# Designing an antibody Fv against Mycobacterium tuberculosis MazF5

Target, the probable endoribonuclease MazF5: MTALPARGEVWWCEMAEIGRRPVVVLSRDAAIPRLRRALVAPCTTTIRGLASEVVLEPGSDPIPRRSAVNLDSVESVSVAVLVNRLGRLADIRMRAICTALEVAVDCSR

Starting Fv: VH: EVQLVQSGAEVKKPGSSVKVSCKASGYDITYDFMHWVRQAPGQGLEWIGEIYPLSGNTKYNQKFKDRATLTVDKSTSTAYMELSSLRSEDTAVYYCARQLMWDLHDDDNVWGQGTLVTVSS VL: DIQMTQSPSSVSASVGDRVTITCKASQSGAIYVAWYQQKPGKSPKLLIYKGSGLQSGVPSRFSDSGSGTDFTLTISSLQPEDFATYFCQQHTRYPVTFGGGTKVEIK

The site combines a hydrophobic surface (W12, P22, P62, P64, L86) with three arginines (R20, R21, R65) and polar loop residues such as T45 and N84. Target residues have no prefix, while binder residues carry HC or LC for the heavy or light chain. Numbering is sequential along each chain.

All structures and binding effects described here are computed, and none is measured. Each mutant is made from the incumbent, the best design so far, and compared with it.

## Mutant 1

Should HC Y31M + HC E50D + LC S52T be considered a gain-of-binding mutant?

No, a large loss is predicted. HC Y31 in CDR-H1 rests on P62, P64 and L86, HC E50 in CDR-H2 forms a salt bridge with R20, and LC S52 has no stable contact. The mutant cannot be placed reliably, perhaps because it gives up a flat ring and shortens the acid reaching for R20.

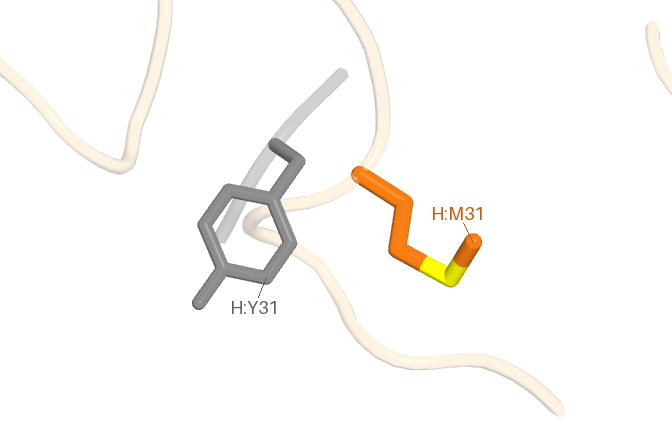
HC Y31M is shown with the old binder overlaid on the new pose, old side chain gray and new orange, with no target residue (blue in other close-ups) near enough to draw. Here and below, any dashes link polar atoms that lie close in one sampled model; the text counts only contacts that most of the models share.

## Mutant 2

What does HC W102Q + LC A30M + LC Y32V do to binding?

It severely impairs predicted binding. HC W102 in CDR-H3 nestles among W12, R21, P22, C43, T45, P64, R65 and S67, while the two CDR-L1 residues cover E17 and I18. No convincing complex emerges. Glutamine probably cannot replace the broad indole ring, though the light-chain edits may share the blame.

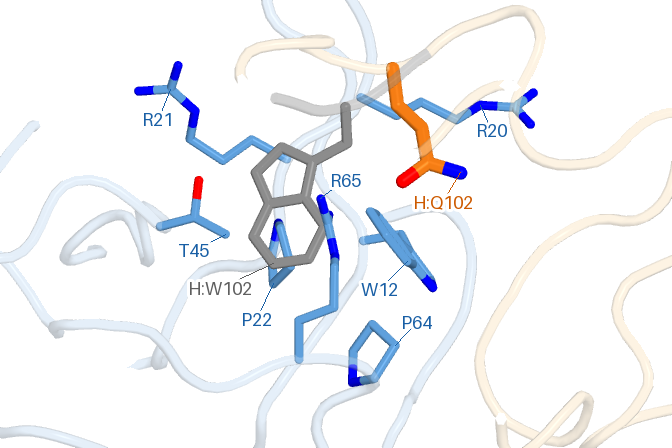
HC W102Q is shown among W12, R20, R21, P22, T45, P64 and R65.

## Mutant 3

Is HC E50W + HC Q99E + HC M101Y + LC A30H worth making?

Probably not; binding is predicted to fall steeply. HC E50 pairs with R20, HC M101 leans on it and HC Q99 grazes it, while LC A30 meets E17. The new arrangement is uncertain, but two added aromatic side chains could crowd R20 just as it loses its partner.

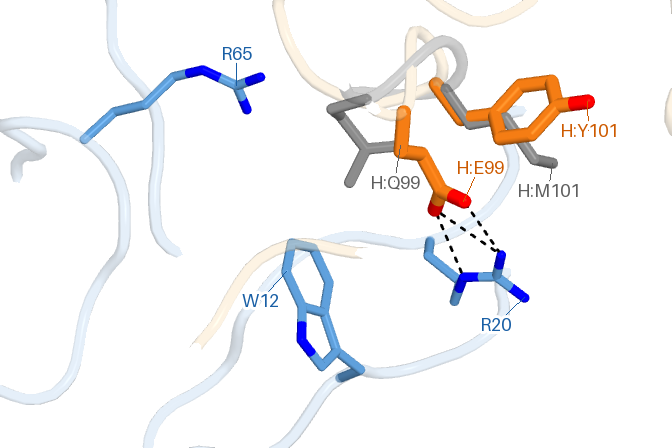
HC Q99E + HC M101Y appears with W12, R20 and R65.

## Mutant 4

Does HC Q99D + HC M101L + HC D108E count as a gain in binding?

No, the predicted effect is neutral, so the incumbent stays. Within CDR-H3, HC D99 gains a salt bridge to R20, HC L101 still lies against R20, and HC E108 adds a backbone hydrogen bond to R65. However, HC D103 loses its bridge to R21 and HC H105 its bond to T45, which may cancel the gains.

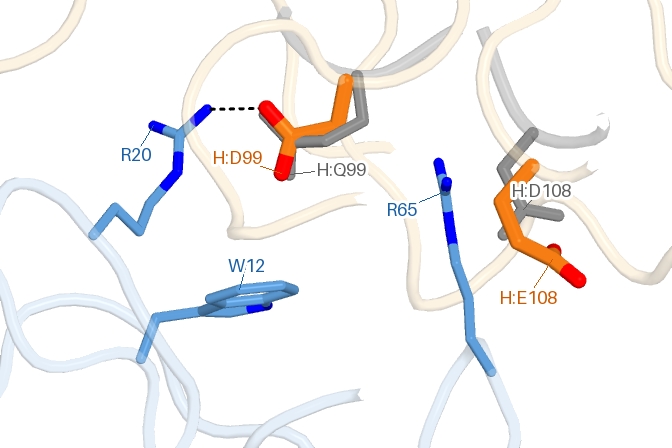
HC Q99D + HC D108E is drawn beside W12, R20 and R65.

## Mutant 5

How does HC F33E + HC M101D + LC Y32R affect binding?

It greatly weakens modelled binding. HC F33 in CDR-H1 covers W12, R20 and N84, HC M101 touches R20, and LC Y32 engages E17 and I18. With all three charged, no dependable pose remains. Even beside an arginine, acids may be poor substitutes for nonpolar packing.

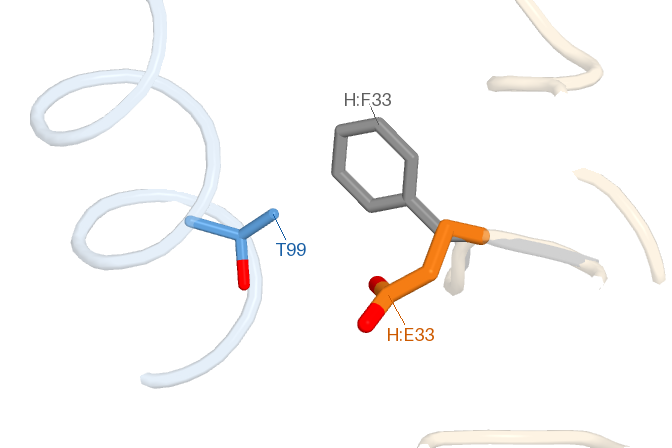
HC F33E appears near T99, with the old binder overlaid on the new pose.

## Mutant 6

Would HC M101L + HC D108E + LC G51A be worthwhile?

Probably not; weaker binding is expected. HC M101 and HC D108 lie against R20 and R65 respectively, and LC G51 in CDR-L2 has no lasting contact. Both heavy-chain edits are tolerated in mutant 4, yet here the placement becomes doubtful. The contacts do not explain why.

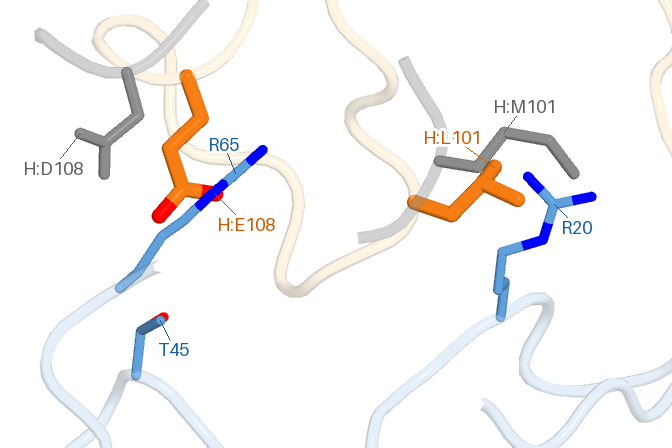
HC M101L + HC D108E is shown with R20, T45 and R65.

## Mutant 7

Is HC Y31F + HC L54E + HC W102E + HC D103H a gain-of-binding mutant?

No, it loses heavily in predicted binding. HC Y31 and HC L54 share L86, HC W102 spans W12 and P22, and HC D103 bonds to R21 and T45. The mutant's contacts cannot be trusted, but putting acids on hydrophobic surfaces while removing the one beside R21 is plausibly costly.

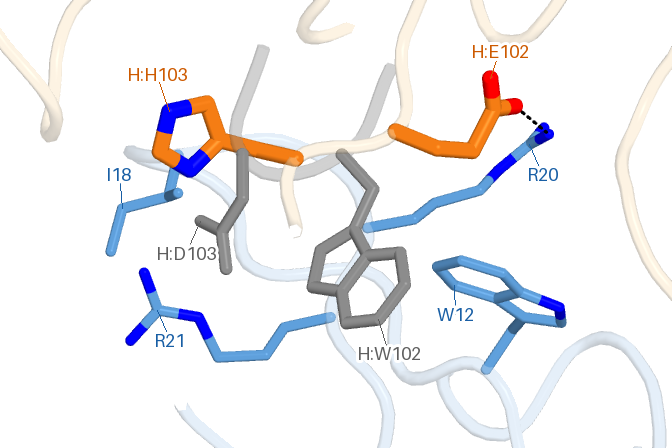
HC W102E + HC D103H appears with W12, I18, R20 and R21, the old binder overlaid on the new pose.

## Mutant 8

What does HC W102Y do to binding?

It enhances predicted binding and becomes the incumbent. Tyrosine keeps a ring against W12, R21, P22 and T45 and makes a hydrogen bond to S67. Contacts with C43, P64 and R65 go, as does the one between HC M101 and R20. The pocket seems to accept a smaller aromatic with a polar tip.

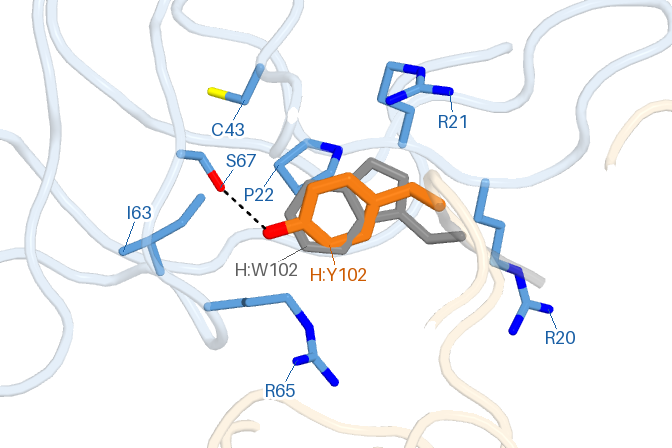
HC W102Y is shown among R20, R21, P22, C43, I63, R65 and S67.

## Mutant 9

Is HC Y52D + HC H105E + LC A30H + LC Y49V worth it?

Probably not; computed binding drops sharply. HC Y52 in CDR-H2 lies across W12, N84 and R85 and bonds to the R85 backbone. HC H105 meets T45 and R65, LC A30 touches E17, and framework residue LC Y49 brushes I18. Losing the HC Y52 ring is one possible reason the mutant finds no clear fit.

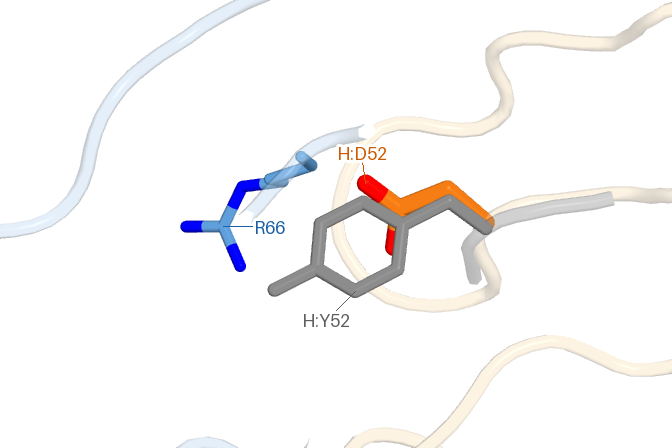
HC Y52D appears near R66, with the old binder overlaid on the new pose.

## Mutant 10

Should HC Y52I + HC D103S + HC D107E + HC D108E be counted as a gain?

No, predicted binding is far weaker and the pose unresolved. The edits remove the HC Y52 ring from W12 and the HC D103 charge from R21, and lengthen two acids already paired with R65. Any of these could contribute.

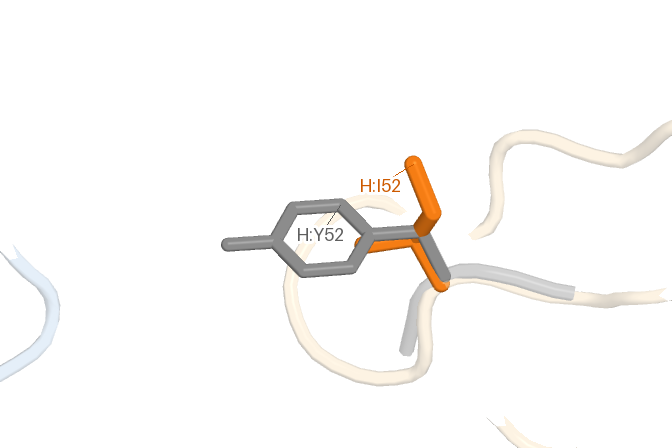
HC Y52I is shown with the old binder overlaid on the new pose and no target residue near enough to draw.

## Mutant 11

What happens to binding with HC R98Y + HC Y102L + HC D103N + HC D108Y?

It is predicted to suffer badly. Replacing HC R98 might ease repulsion from R65, but the other edits remove the ring beside P22 and acids paired with R21 and R65. No credible pose results, suggesting that CDR-H3 needs its aromatic, its negative charge, or both.

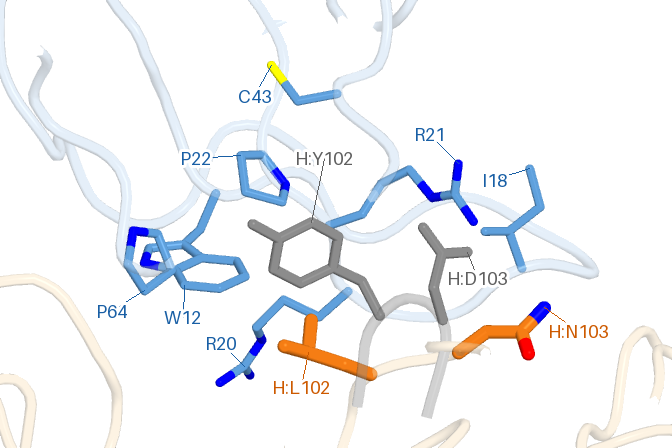
HC Y102L + HC D103N is drawn with W12, I18, R20, R21, P22, C43 and P64.

## Mutant 12

Would HC Y31F + HC F33T + HC D103Q + LC Y32H pay off?

Probably not; a large fall in binding is expected. HC Y31 and HC F33 both engage W12, HC D103 holds R21 and T45, and LC Y32 lines A16 through G19. The mutant's position is uncertain, and smaller packing surfaces may compound the loss of a salt bridge.

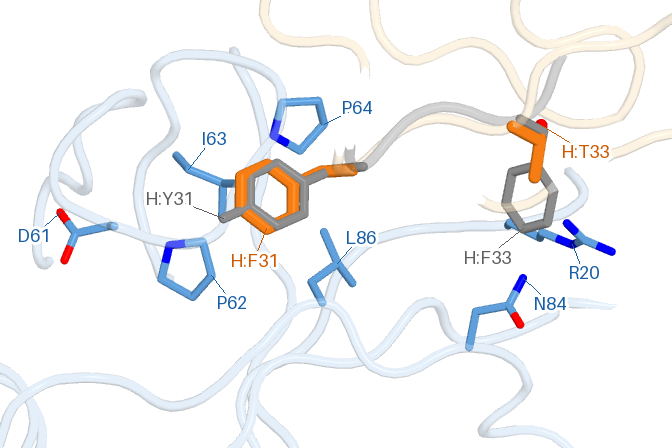
HC Y31F + HC F33T appears with R20, D61, P62, I63, P64, N84 and L86.

## Mutant 13

Does HC D28S + HC P53A + HC Y102W qualify as a gain-of-binding mutant?

Yes, a large gain is predicted, making it the incumbent. The restored tryptophan regains C43, P64 and R65 and hydrogen-bonds to the C43 backbone. HC Y31 picks up I63, while HC H105 stops packing against T45.

Neither HC 28 nor HC 53 contacts the target steadily, before or after. Yet they are now the only differences from the start, so one or both probably help indirectly, perhaps by adjusting CDR-H1 or CDR-H2.

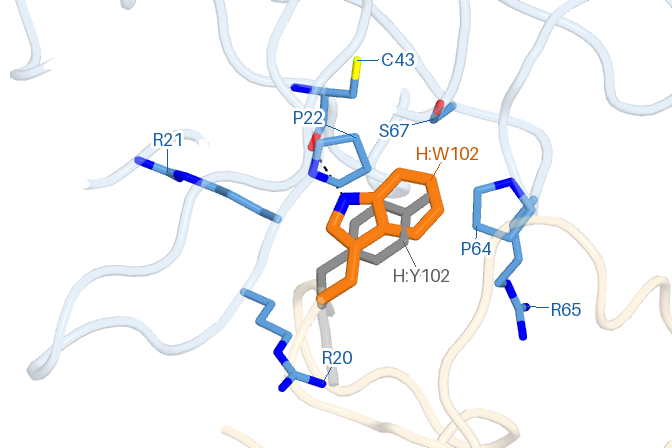
HC Y102W is shown among R20, R21, P22, C43, P64, R65 and S67.

## Mutant 14

How does HC T30I + HC M101L + HC D108E + LC Y94N change binding?

It leaves predicted binding about the same and is not kept. HC 30 stays out of contact, HC 101 moves from G19 to R20, and HC E108 adds a backbone hydrogen bond to R65. In a seemingly even trade, LC 94 loses its bond to R20 and HC W102 stops packing against C43 and S67.

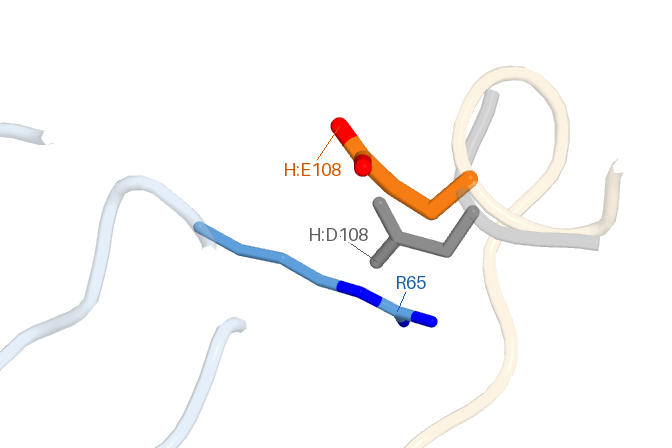
HC D108E appears beside R65, with the old binder overlaid on the new pose.

## Mutant 15

Is HC Q99D worth making on its own?

Not for binding; little change is expected, and the incumbent stands. Aspartate turns a glancing contact with R20 into a salt bridge, but HC W102 again loses packing against C43 and S67. That loss, or the cost of stripping water from the charges, may absorb the benefit.

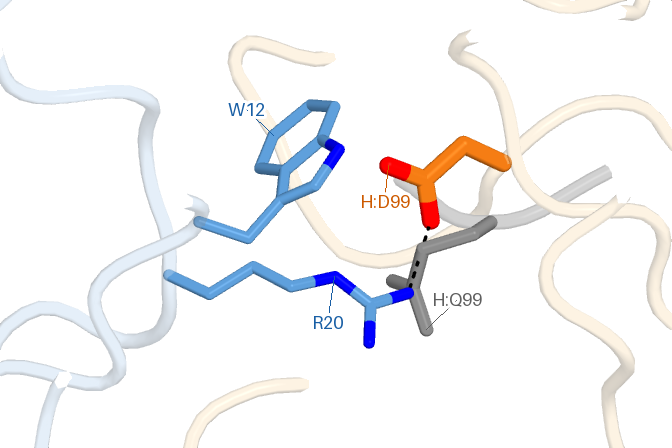
HC Q99D is drawn with W12 and R20.

## Mutant 16

Should HC F33H + HC Y52F + LC T92S be considered a gain?

No, computed binding is about level, so the edits are dropped. HC H33 still covers W12 and R20 and adds hydrogen bonds to R20 and N84. HC F52 keeps W12 and N84 but, lacking a hydroxyl, loses the bond to R85. LC 92 gives up a faint touch on A16. Retaining both rings may explain the tolerance.

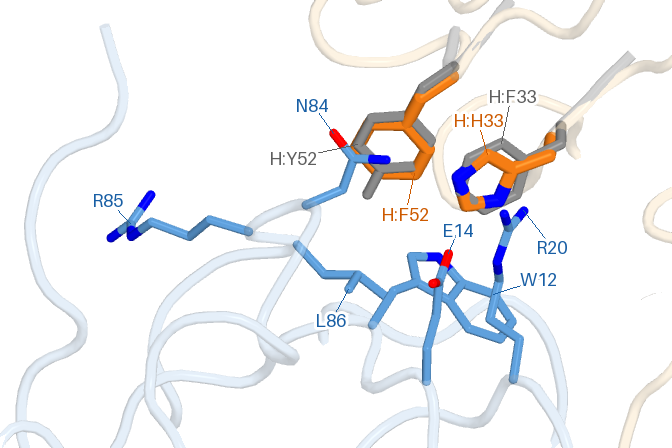
HC F33H + HC Y52F is shown with W12, E14, R20, N84, R85 and L86.

## Mutant 17

What does HC D103L do to binding?

It impairs predicted binding. The aspartate sits against T44 and hydrogen-bonds to the T45 backbone, whereas leucine finds no lasting partner. The binder shifts, bringing HC V2 and HC Y27 onto R65 while HC W102 leaves W12 and P22. This single edit suggests that the polar contact helps hold CDR-H3 in register.

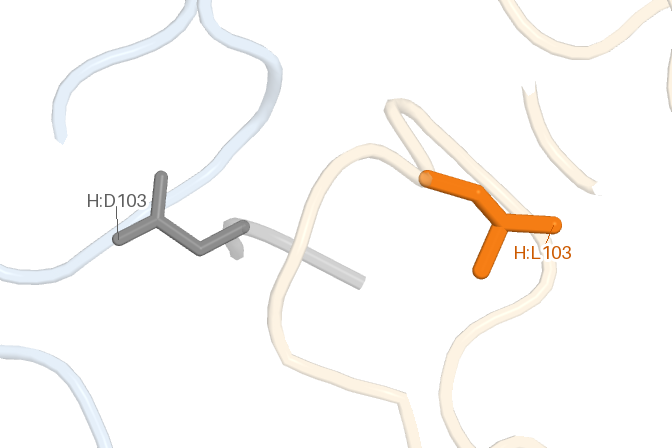
HC D103L is shown with the old binder overlaid on the new pose and no target residue within drawing range.

## Mutant 18

Is HC Q99M + HC L104P + LC G51A + LC P95T worth it?

Probably, yes. A gain in binding is predicted, and it becomes the incumbent. Of the old residues only HC Q99 even grazes the target, at R20, and none of the new ones makes a stable contact. Elsewhere LC I31 settles onto E14 and G19, as the light chain gives up packing on E17 and a hydrogen bond to R20. Adding one proline and removing another may reshape CDR-H3 and CDR-L3, but no single edit can be credited.

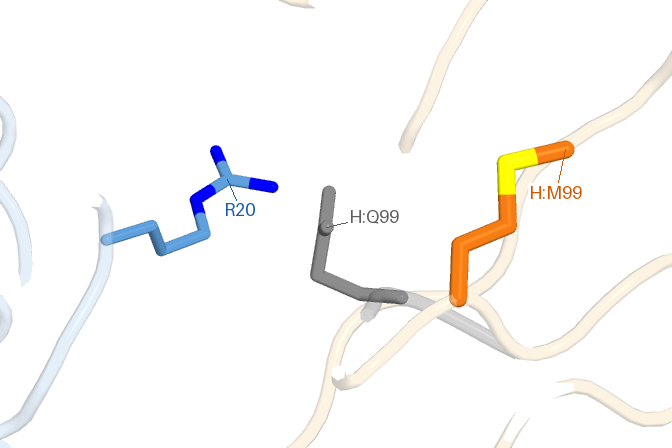
HC Q99M is drawn with R20.

## What does this target want from a binder?

The best design overall is mutant 18: VH: EVQLVQSGAEVKKPGSSVKVSCKASGYSITYDFMHWVRQAPGQGLEWIGEIYALSGNTKYNQKFKDRATLTVDKSTSTAYMELSSLRSEDTAVYYCARMLMWDPHDDDNVWGQGTLVTVSS VL: DIQMTQSPSSVSASVGDRVTITCKASQSGAIYVAWYQQKPGKSPKLLIYKASGLQSGVPSRFSDSGSGTDFTLTISSLQPEDFATYFCQQHTRYTVTFGGGTKVEIK

It carries HC D28S + HC P53A + HC Q99M + HC L104P + LC G51A + LC P95T and is predicted to bind far better than the start.

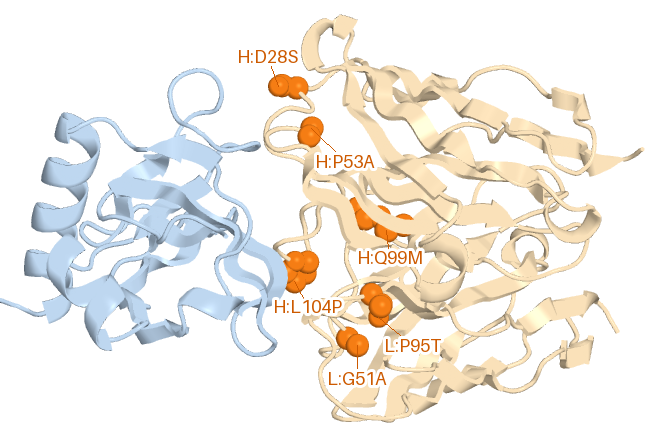
The whole final complex is shown with the target pale blue, the binder pale orange and side chains that differ from the start as orange spheres.

The predictions favor rings over the hydrophobic surface: HC Y31 against P62, I63, P64 and L86, HC F33 and HC Y52 around W12 and N84, and tryptophan or tyrosine at HC 102 against R21, P22 and T45. Histidine at HC 33 and phenylalanine at HC 52 are tolerated together.

They also favor well-placed acids, with HC E50 facing R20, HC D103 holding R21 and T45, and HC D106 and HC D108 pairing with R65. An extra salt bridge from HC 99 brings no predicted benefit. The edits that survive all lie outside the steady contacts, which suggests keeping these anchors and tuning the loops around them.

The predictions disfavor leucine at HC 103, as well as combinations that replace interface rings with charged or nonaromatic side chains or remove the acids at HC 50 and HC 103. Most of those changes come bundled with others, so their individual costs remain uncertain.